How does a small antibody domain grip a surface that is partly greasy, partly acidic and partly exposed backbone? That is the problem posed by one face of the TY-Chap N-terminal domain-containing protein from Nocardia. A helix offers a tryptophan flanked by acidic residues, a neighbouring patch of strands mixes hydrophobic and polar side chains, and a loop lies close by. The binder is a nanobody, a single domain that makes most of its contacts through three loops, CDR1, CDR2 and CDR3. Every structure and every change in binding described here is computed, not measured at the bench, and whether any of these designs really binds is unknown.

Target sequence: MTDWDQFAEGLAQHLATLPTGAVVKIIESDESAEVPRYAQFLQSDTKLFAEVVGDDWLDEDKGAGEAGERLLAEAGWHQPDDAHSGNWWFDSAWPIDSAAYQRLASMVVTGLRDALRVTDLADFYYEAWNGNAGNRKLDLPLLGIPPLD

Starting nanobody sequence: DVQLVESGGGLVQAGGSLRVSCAASGRIDSDYFIGWFRQAPGKEREFVAAIHWVARLTYYADSVKGRFTISRDSAKNTVYLQMNSLKPEDTAVYYCAAIRKQPFGVDLSPDNVAYWGQGTQVTVSS

The two are predicted to dock like this:
């Protein structure tokens, strides 16, 4: 089941337990698009970096557009820039409390579901690994979407 | 695999202009920037400019900003570097490069280059 509420809850729980060096990507499986819609995270020693794909990467009909950009900004995402590869971004202090992780997960749902207009997570998958541990894969079963095999 | 072939180098007077081209063979996708590094004798290769193959993202080294312009023609699988206001210090072998995009951050160092061209000489006489 790919319920957005279940996804947000699972994401918040997994983000709270990421080891330093963890990278997480949440990616639409869309063979028709050169760049799929996605969100991604990097856990460093001191911060959790989060991004949602910017319109410069996406086909025009897949982008947030003016209305979606307003939603992303209102949810708390910073405007895309070159330092973030044209993505919407948010740097969270680390450690933070469970309410802050829930807020970040909600920002991701707003970005994917509302701004980018993803209707269903059924076609999404995740990739997760620890770059500080030889790129060992991380298992995120609470997301309710499959890993990339 | 991606193969990169440079062309358009040559000798030019200081203050002049030159355009170099990089023709890519194979499939280029969103995993790559295509760009240019240069190497003067006795120096390390240094980043010059890059453009993302899909996104409208360009990057320039501070030393060339305002003088060089990178562009692409996706129909021809070709990236161009227009070099204006050339200085003797721009003399180098210019290498086309396919630079793998990192998941986070922008790191256009030689360590992230997956494929190099053979290089084309640019000589700027005073």
């Amino acid at each position: 089941m790919t319920d957005w509420d279940q996804f947000a809850e699972g994401l918040a729980q997994h983000l709270a337990t990421l080891p330093t060096g963890a990278v997480v990507k949440i990616i639409e499986s869309d063979e028709s698009a050169e760049v799929p819609r996605y969100a991604q995270f990097l856990q460093s020693d001191t911060k959790l970096f989060a991004e949602v794909v910017g319109d410069d990467w996406l086909d025009e009909d897949k982008g947030a557009g003016e209305a979606g950009e307003r939603l992303l900004a209102e949810a708390g995402w910073h405007q895309p820039d070159d330092a973030h590869s044209g993505n919407w971004w948010f740097d969270s202090a680390w450690p933070i409390d469970s309410a802050a992780y829930q807020r970040l997960a909600s920002m991701v749902v707003t970005g994917l579901r509302d701004a980018l207009r993803v209707t269903d997570l059924a076609d999404f998958y995740y990739e997760a690994w620890n770059g500080n541990a030889g790129n060992r894969k991380l298992d995120l079963p609470l997301l309710g979407i499959p890993p990339l095999d | 695999d991606v193969q990169l072939v440079e062309s358009g180098g040559g000798l030019v007077q200081a203050g002049g202009s030159l355009r170099v081209s990089c023709a890519a063979s194979g499939r280029i996708d969103s995993d790559y920037f295509i760009g240019w590094f240069r190497q003067a004798p006795g120096k390390e290769r240094e980043f010059v400019a890059a453009i993302h193959w899909v996104a409208r993202l360009t990057y320039y080294a501070d030393s060339v900003k305002g003088r060089f312009t990178i562009s692409r023609d996706s129909a021809k699988n070709t990236v161009y570097l227009q070099m204006n206001s050339l200085k003797p210090e721009d003399t180098a072998v210019y290498y086309c490069a396919a630079i793998r995009k990192q998941p986070f951050g922008v790191d256009l160092s030689p360590d992230n280059v997956a494929y190099w061209g053979q290089g084309t000489q640019v000589t700027v006489s005073s």

Residues are numbered sequentially along each chain, not by an antibody numbering scheme. In the starting design, CDR2 covers the helix: the binder's His52, Ala55 and Leu57 lie against the target's Trp57, while Arg56 forms a salt bridge with the target's Asp56. Val54 sits by the target's Glu34 and Val35, and the Tyr59 side chain hydrogen-bonds to the backbone of the target's Asp82. CDR3 covers the strands. There Phe104 nestles among the target's Gln40, Phe41, Leu42, Phe49 and Glu51, the backbone of Pro103 hydrogen-bonds to Gln40, and Lys101 rests on Trp57. This design is the first baseline.

The first mutant carries one mutation, in CDR3. Phe104 to Leu, compared with the baseline, is predicted to reduce affinity for the target. Phe104 begins in the strand patch, in contact with the target's Phe41, Leu42 and Phe49 as well as Gln40 and Glu51. The model does not place Leu104 reliably, so its new contacts are unknown. A plausible reason for the loss is that leucine, smaller and not aromatic, fills this patch less well. The baseline stays as it was.

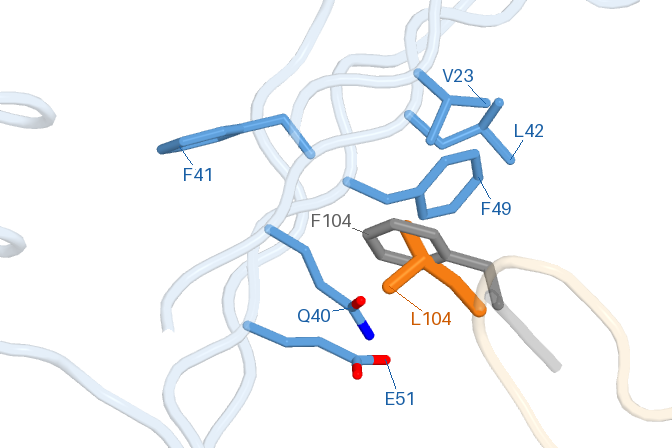
Binder mutation Phe104 to Leu near the target's Gln40, Phe41, Leu42 and Phe49, with the old side chain gray, the new one orange and the target's residues blue. These views use one predicted model apiece and draw its polar contacts as dashes; a bond that most other predictions lack is treated as absent in the text.

The next mutant combines Ile28 to Asn in CDR1 with Pro103 to Asn and Phe104 to Thr in CDR3. Under this triple mutant, interaction with the target is predicted to be disfavoured. Ile28 has no lasting contact with the target to lose. Pro103 contributes its backbone hydrogen bond to Gln40, and Phe104 its broad hydrophobic contact. None of the three new side chains has a dependable modelled position. Threonine is small and partly polar, which may suit the greasy strand patch poorly, but the three mutations cannot be separated. The baseline is kept.

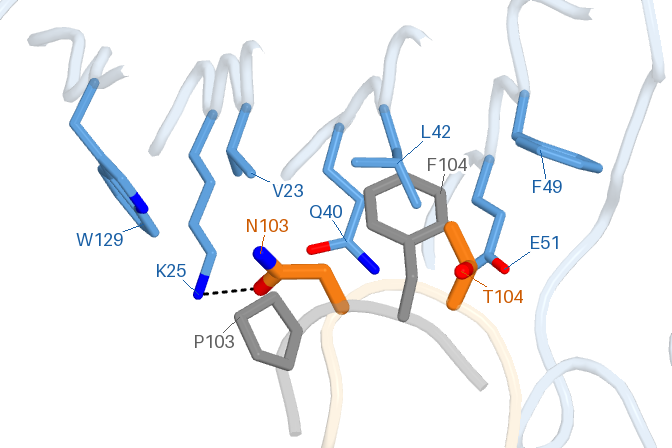
Binder mutations Phe104 to Thr and Pro103 to Asn beside the target's Lys25, Gln40, Leu42, Phe49 and Trp129.

Gly105 to Trp, the single mutation in the following mutant, swaps the smallest residue for the largest. The affinity it confers is predicted to trail that of the baseline. Gly105 sits at the edge of the interface, only lightly in contact with the target's Ala83 and Ser85. Where the tryptophan settles is unclear in the model. Its bulk is the likeliest difficulty, since a position next to the loop may have little room for it. The baseline does not change.

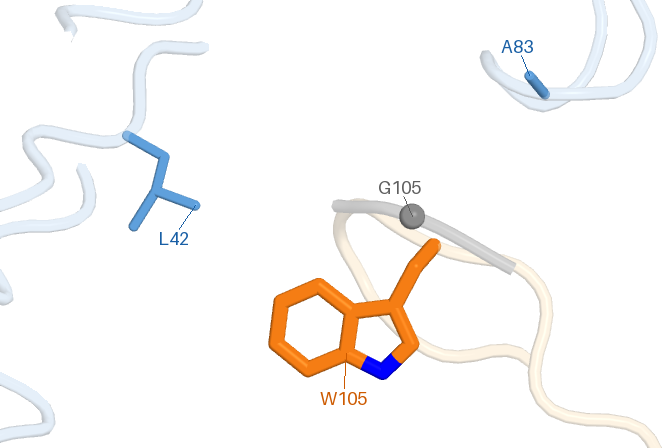
Binder mutation Gly105 to Trp, with the target's Leu42 and Ala83.

Three neighbours in CDR3 change together in the next mutant: Phe104 to Asn, Gly105 to Leu and Val106 to Tyr. Compared with the baseline, this combination is predicted to reduce affinity for the target. Phe104 is the main contact with the strands, whereas Gly105 and Val106 make only light contact with the loop at Asp82, Ala83 and Ser85. No replacement is positioned with confidence. Asparagine's polar side chain is probably a poor substitute for phenylalanine beside Phe41, Leu42 and Phe49, though the share of each mutation remains unknown. The baseline carries on unaltered.

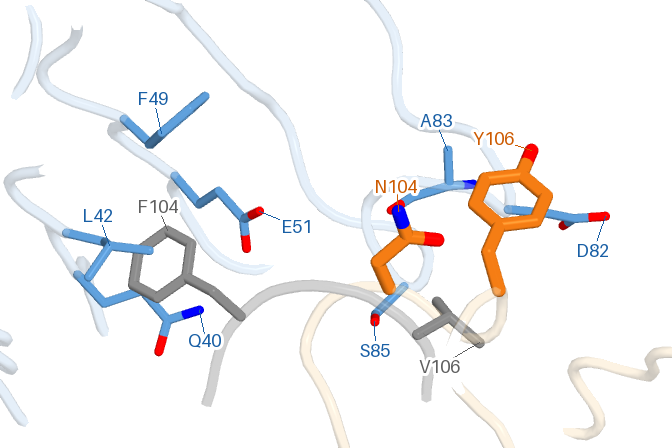
Binder mutations Phe104 to Asn and Val106 to Tyr, laid onto the earlier design's pose, near the target's Gln40, Leu42, Phe49, Asp82 and Ser85.

Another triple mutant joins Arg56 to Gly in CDR2 with Gly105 to Asn and Val106 to Glu in CDR3. Under it, interaction with the target is predicted to be disfavoured. Arg56 supplies the salt bridge to the target's Asp56, and the two CDR3 residues touch the loop only lightly. The new residues have no trustworthy modelled contacts. Glycine has no side chain and cannot replace that salt bridge, which may account for part of the loss, but the CDR3 mutations could contribute too. The same baseline goes forward.

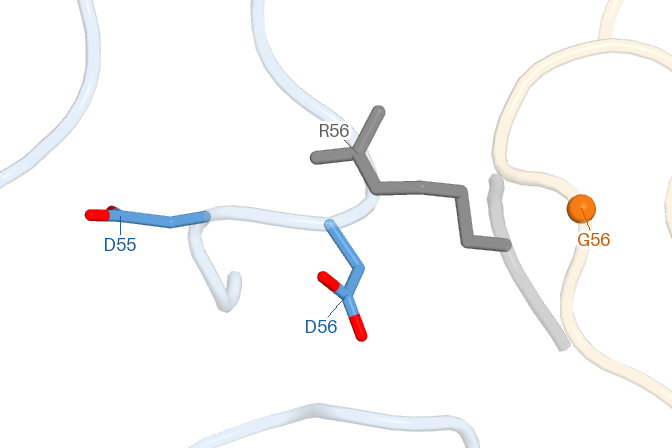
Binder mutation Arg56 to Gly, laid onto the earlier design's pose, with the target's Asp55 and Asp56.

Next comes a single CDR2 mutation, Leu57 to Phe. The affinity it confers is predicted to trail that of the baseline. Leu57 lies against the target's Trp57 and Ser85, between helix and loop. The model leaves the position of Phe57 uncertain. An aromatic partner for a tryptophan sounds attractive, yet phenylalanine is bulkier than leucine, and the extra size may not be accommodated here. Leu57 stays in the baseline.

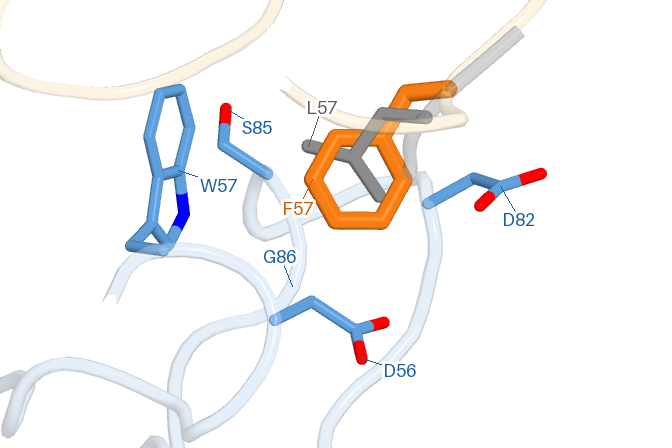
Binder mutation Leu57 to Phe near the target's Asp56, Trp57, Asp82 and Ser85.

The same position changes again in the next mutant. Leu57 to Pro, compared with the baseline, is predicted to enhance affinity for the target by a large margin. Pro57 keeps the contact with the target's Trp57 and exchanges Ser85 for Asp56. Nearby, the Arg56 side chain gains a hydrogen bond to the backbone of the target's Leu58, while Tyr59 loses its hydrogen bond to the backbone of Asp82. One inference is that a compact, nonpolar residue suits the surface of Trp57. Pro57 enters the baseline.

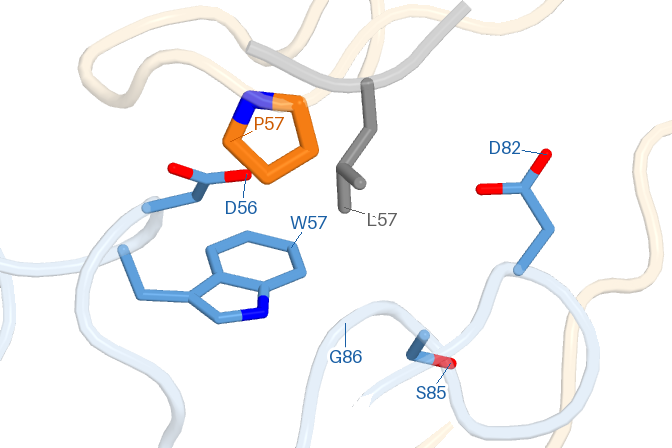
Binder mutation Leu57 to Pro, with the target's Asp56, Trp57, Asp82 and Ser85.

From this new baseline, a double mutant pairs Asp29 to Asn in CDR1 with Pro103 to Thr in CDR3. Under it, interaction with the target is predicted to be strongly favoured. Residue 29 has no lasting contact with the target before or after. Thr103 retains the backbone hydrogen bond to the target's Gln40 and adds contact with Lys25. That added contact may help, but the pair alone cannot show which mutation matters. Both Asn29 and Thr103 join the baseline.

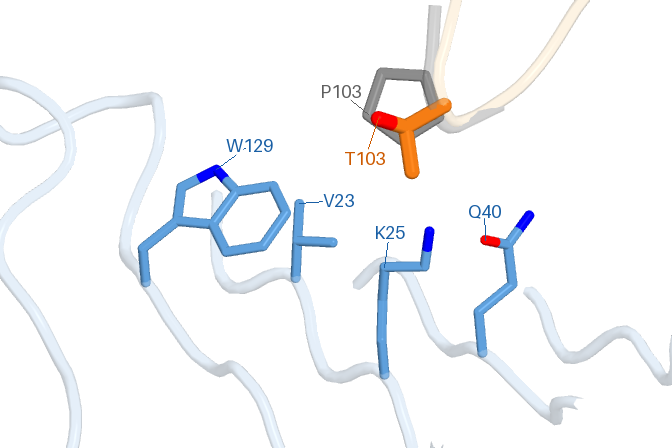
Binder mutation Pro103 to Thr, with the target's Val23, Lys25, Gln40 and Trp129.

Tyr59 to Phe in CDR2 and Pro110 to Glu in CDR3 form the next pair. The affinity conferred by the two together is predicted to trail that of the baseline. Phe59 rests on the target's Asp82 just as Tyr59 does, and residue 110 makes no lasting contact in either form. The contacts therefore do not explain the result, nor do they show which mutation is responsible. The baseline retains Tyr59 and Pro110.

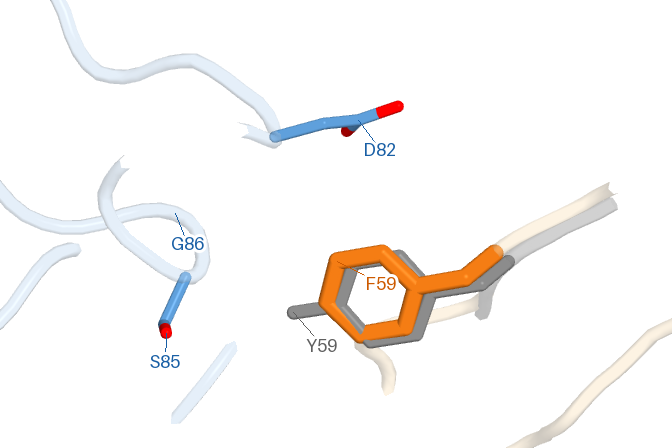
Binder mutation Tyr59 to Phe near the target's Asp82, Ser85 and Gly86.

The next mutant brings together Phe33 to Leu in CDR1, Arg56 to Tyr in CDR2 and Gly105 to Asp in CDR3. Compared with the baseline, it is predicted to reduce affinity for the target greatly. Arg56 is now a hub: its side chain hydrogen-bonds to the backbones of the target's Asp55 and Leu58, and its own backbone pairs with that of Asp56. Phe33 lightly touches Trp57, and the Gly105 backbone hydrogen-bonds to Ser85. The replacements cannot be placed with assurance. Tyrosine lacks arginine's positive charge, a probable handicap beside two aspartates, although the other mutations may also matter. Nothing is carried forward.

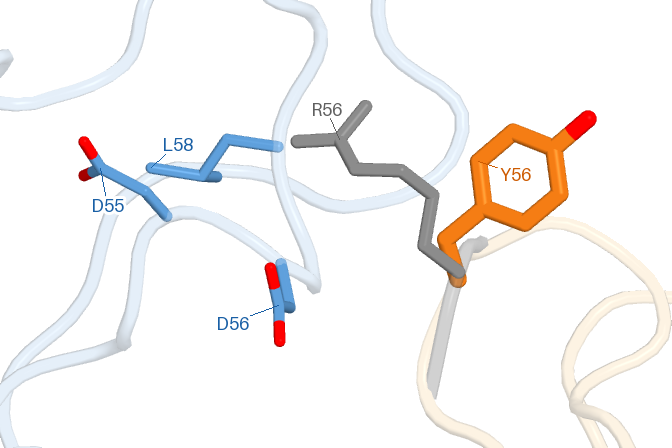
Binder mutation Arg56 to Tyr, laid onto the earlier design's pose, with the target's Asp55, Asp56 and Leu58.

A single mutation, Thr103 to Pro, now restores the original residue in CDR3 while Asn29 remains. Under this mutant, interaction with the target is predicted to be disfavoured. Pro103 keeps the backbone hydrogen bond to the target's Gln40 and gains contact with Trp129, but gives up Lys25. Arg56 also regains its salt bridge with Asp56. Losing the Lys25 contact may outweigh these gains. Because only residue 103 changes, the comparison supports a real contribution from threonine in the modelled baseline, which keeps it.

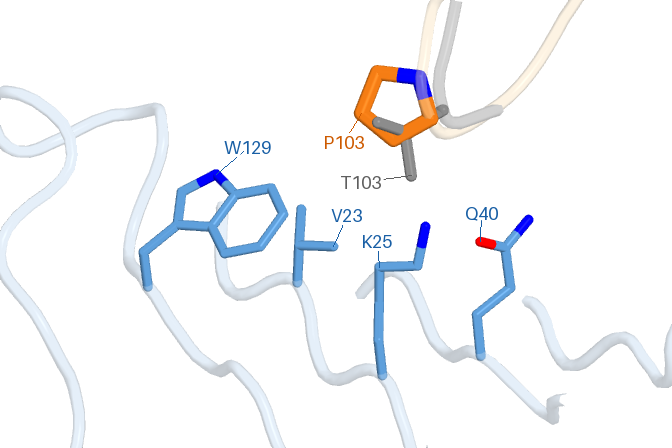
Binder mutation Thr103 to Pro, with the target's Lys25, Gln40 and Trp129.

Arg56 to Leu in CDR2 and Lys101 to Gly in CDR3 make up the following double mutant. The affinity they confer is predicted to trail that of the baseline by a wide margin. Arg56 holds the helix through its hydrogen bonds and its contact with the target's Asp56, while Lys101 lies against Trp57. Neither new residue has a well-defined modelled pose. Together the mutations remove two positive charges from a surface rich in acidic residues, a likely but unproven cause, and their effects cannot be divided. The baseline is untouched.

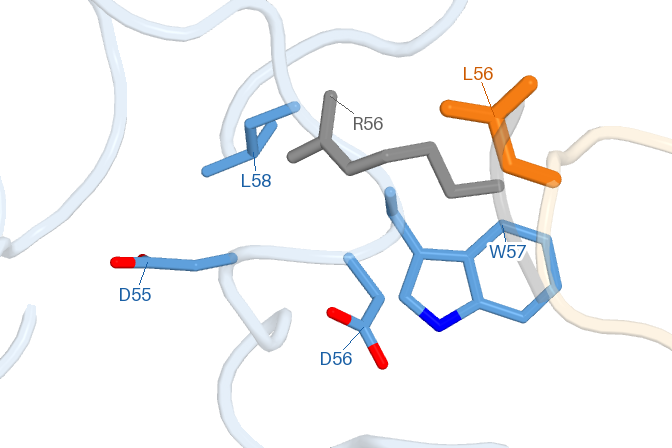
Binder mutation Arg56 to Leu, with the target's Asp55, Asp56, Trp57 and Leu58.

Phe33 to Leu returns in the next mutant, this time with Val54 to Tyr in CDR2. Compared with the baseline, the pair is predicted to reduce affinity for the target greatly. Phe33 has its light contact with the target's Trp57, and Val54 sits against Glu34. The model settles on no clear position for either replacement. Tyrosine is much larger than valine and may crowd this spot, but the loss of Phe33 could be just as important. Both original residues remain in the baseline.

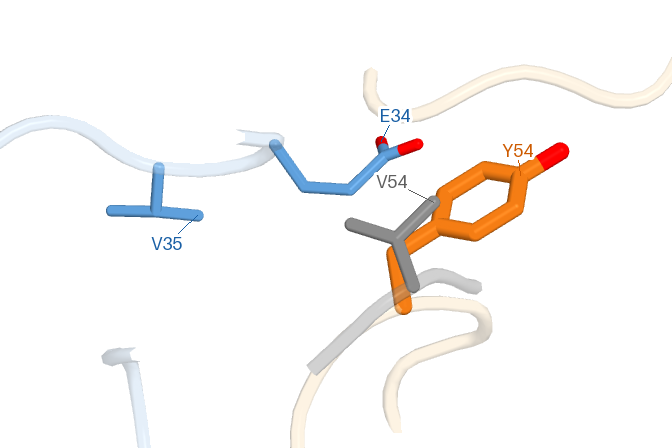
Binder mutation Val54 to Tyr beside the target's Glu34 and Val35.

The next mutant combines Tyr59 to Phe in CDR2 with Thr103 to Leu and Leu108 to Phe in CDR3. Under it, interaction with the target is predicted to be favoured. Leu103 keeps both the Lys25 contact and the backbone hydrogen bond to the target's Gln40, and also reaches Trp129. Phe59 touches Ser85 as well as Asp82, residue 108 has no lasting contact in either form, and Gly105 loses its backbone hydrogen bond to Ser85. Leucine's larger nonpolar side chain may explain some of the gain, but the credit cannot be assigned to one mutation. All three enter the baseline.

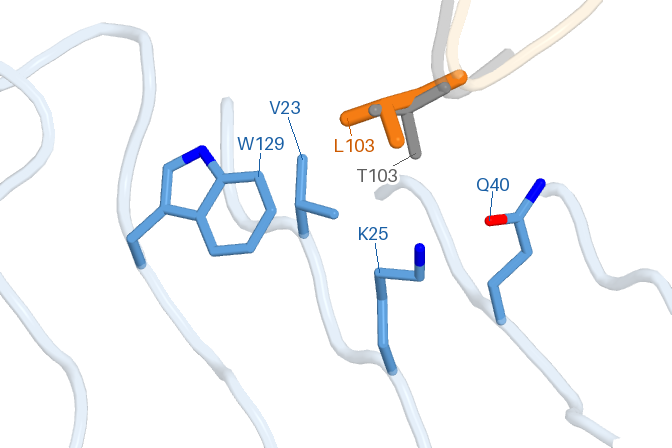
Binder mutation Thr103 to Leu, with the target's Val23, Lys25, Gln40 and Trp129.

Pro57 to His tests CDR2 once more. The affinity it confers is predicted to trail that of the baseline by a wide margin. His57 still touches the target's Asp56 and Trp57, and it adds contact with Ser85 and a side-chain hydrogen bond to that residue's backbone. Val54 also contacts Glu34. Yet Arg56 loses its hydrogen bonds to the backbones of Asp55 and Leu58 and its contact with Asp56. The likely lesson is that the bulkier, more polar histidine costs more at Arg56 than it earns at Ser85. Pro57 remains.

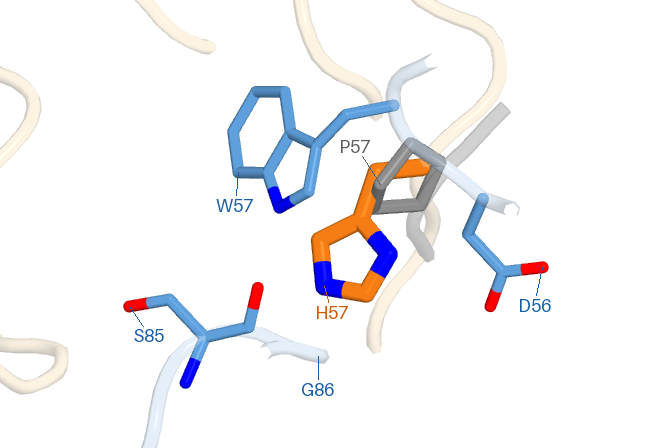
Binder mutation Pro57 to His, with the target's Asp56, Trp57, Ser85 and Gly86.

The best design overall is therefore the baseline that took up Phe59, Leu103 and Phe108, on top of Asn29 and Pro57. Its predicted affinity is far better than that of the starting design.

Final nanobody sequence: DVQLVESGGGLVQAGGSLRVSCAASGRINSDYFIGWFRQAPGKEREFVAAIHWVARPTFYADSVKGRFTISRDSAKNTVYLQMNSLKPEDTAVYYCAAIRKQLFGVDFSPDNVAYWGQGTQVTVSS

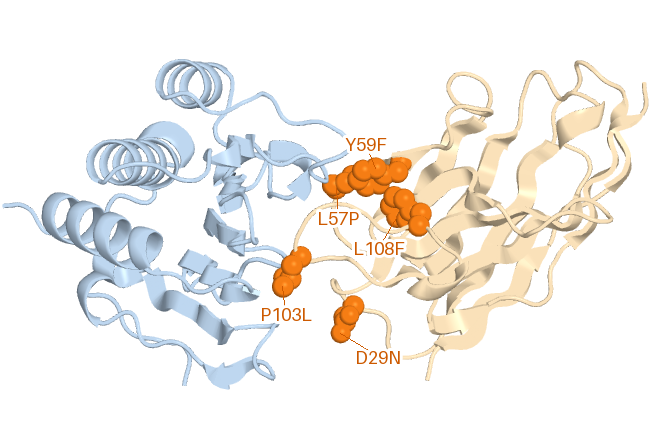
The whole final complex, with the target pale blue, the binder pale orange and the side chains that differ from the start shown as orange spheres.

What does this target want from a binder? On the helix, the predictions favour a compact, nonpolar residue at binder position 57, where proline outperforms leucine and histidine, and phenylalanine falls below leucine. Beside it, they favour arginine at 56, which can engage the acidic helix and its exposed backbone. Glycine, tyrosine and leucine there all appear in losing mutants, though always with other mutations. Lys101 and Phe33 add contact with the target's Trp57, and their replacements also fare badly only in company.

On the strands, the predictions favour a large aromatic side chain at 104. Leucine alone is worse, and threonine and asparagine occur in losing combinations. At 103, the best-supported choice is a side chain that reaches the target's Lys25 while the backbone holds Gln40. Threonine beats proline directly, and leucine, which also reaches Trp129, belongs to a winning trio.

Near the loop, glycine at 105 is the safer choice: tryptophan alone is unfavourable, and leucine, asparagine and aspartate each appear in losing mutants. Phenylalanine at 59 occurs in both a losing and a winning combination, so its own effect is unresolved. The broader caution is to avoid bulk at 57 and 105, polar replacements at 104, and any gain in contacts that disturbs Arg56.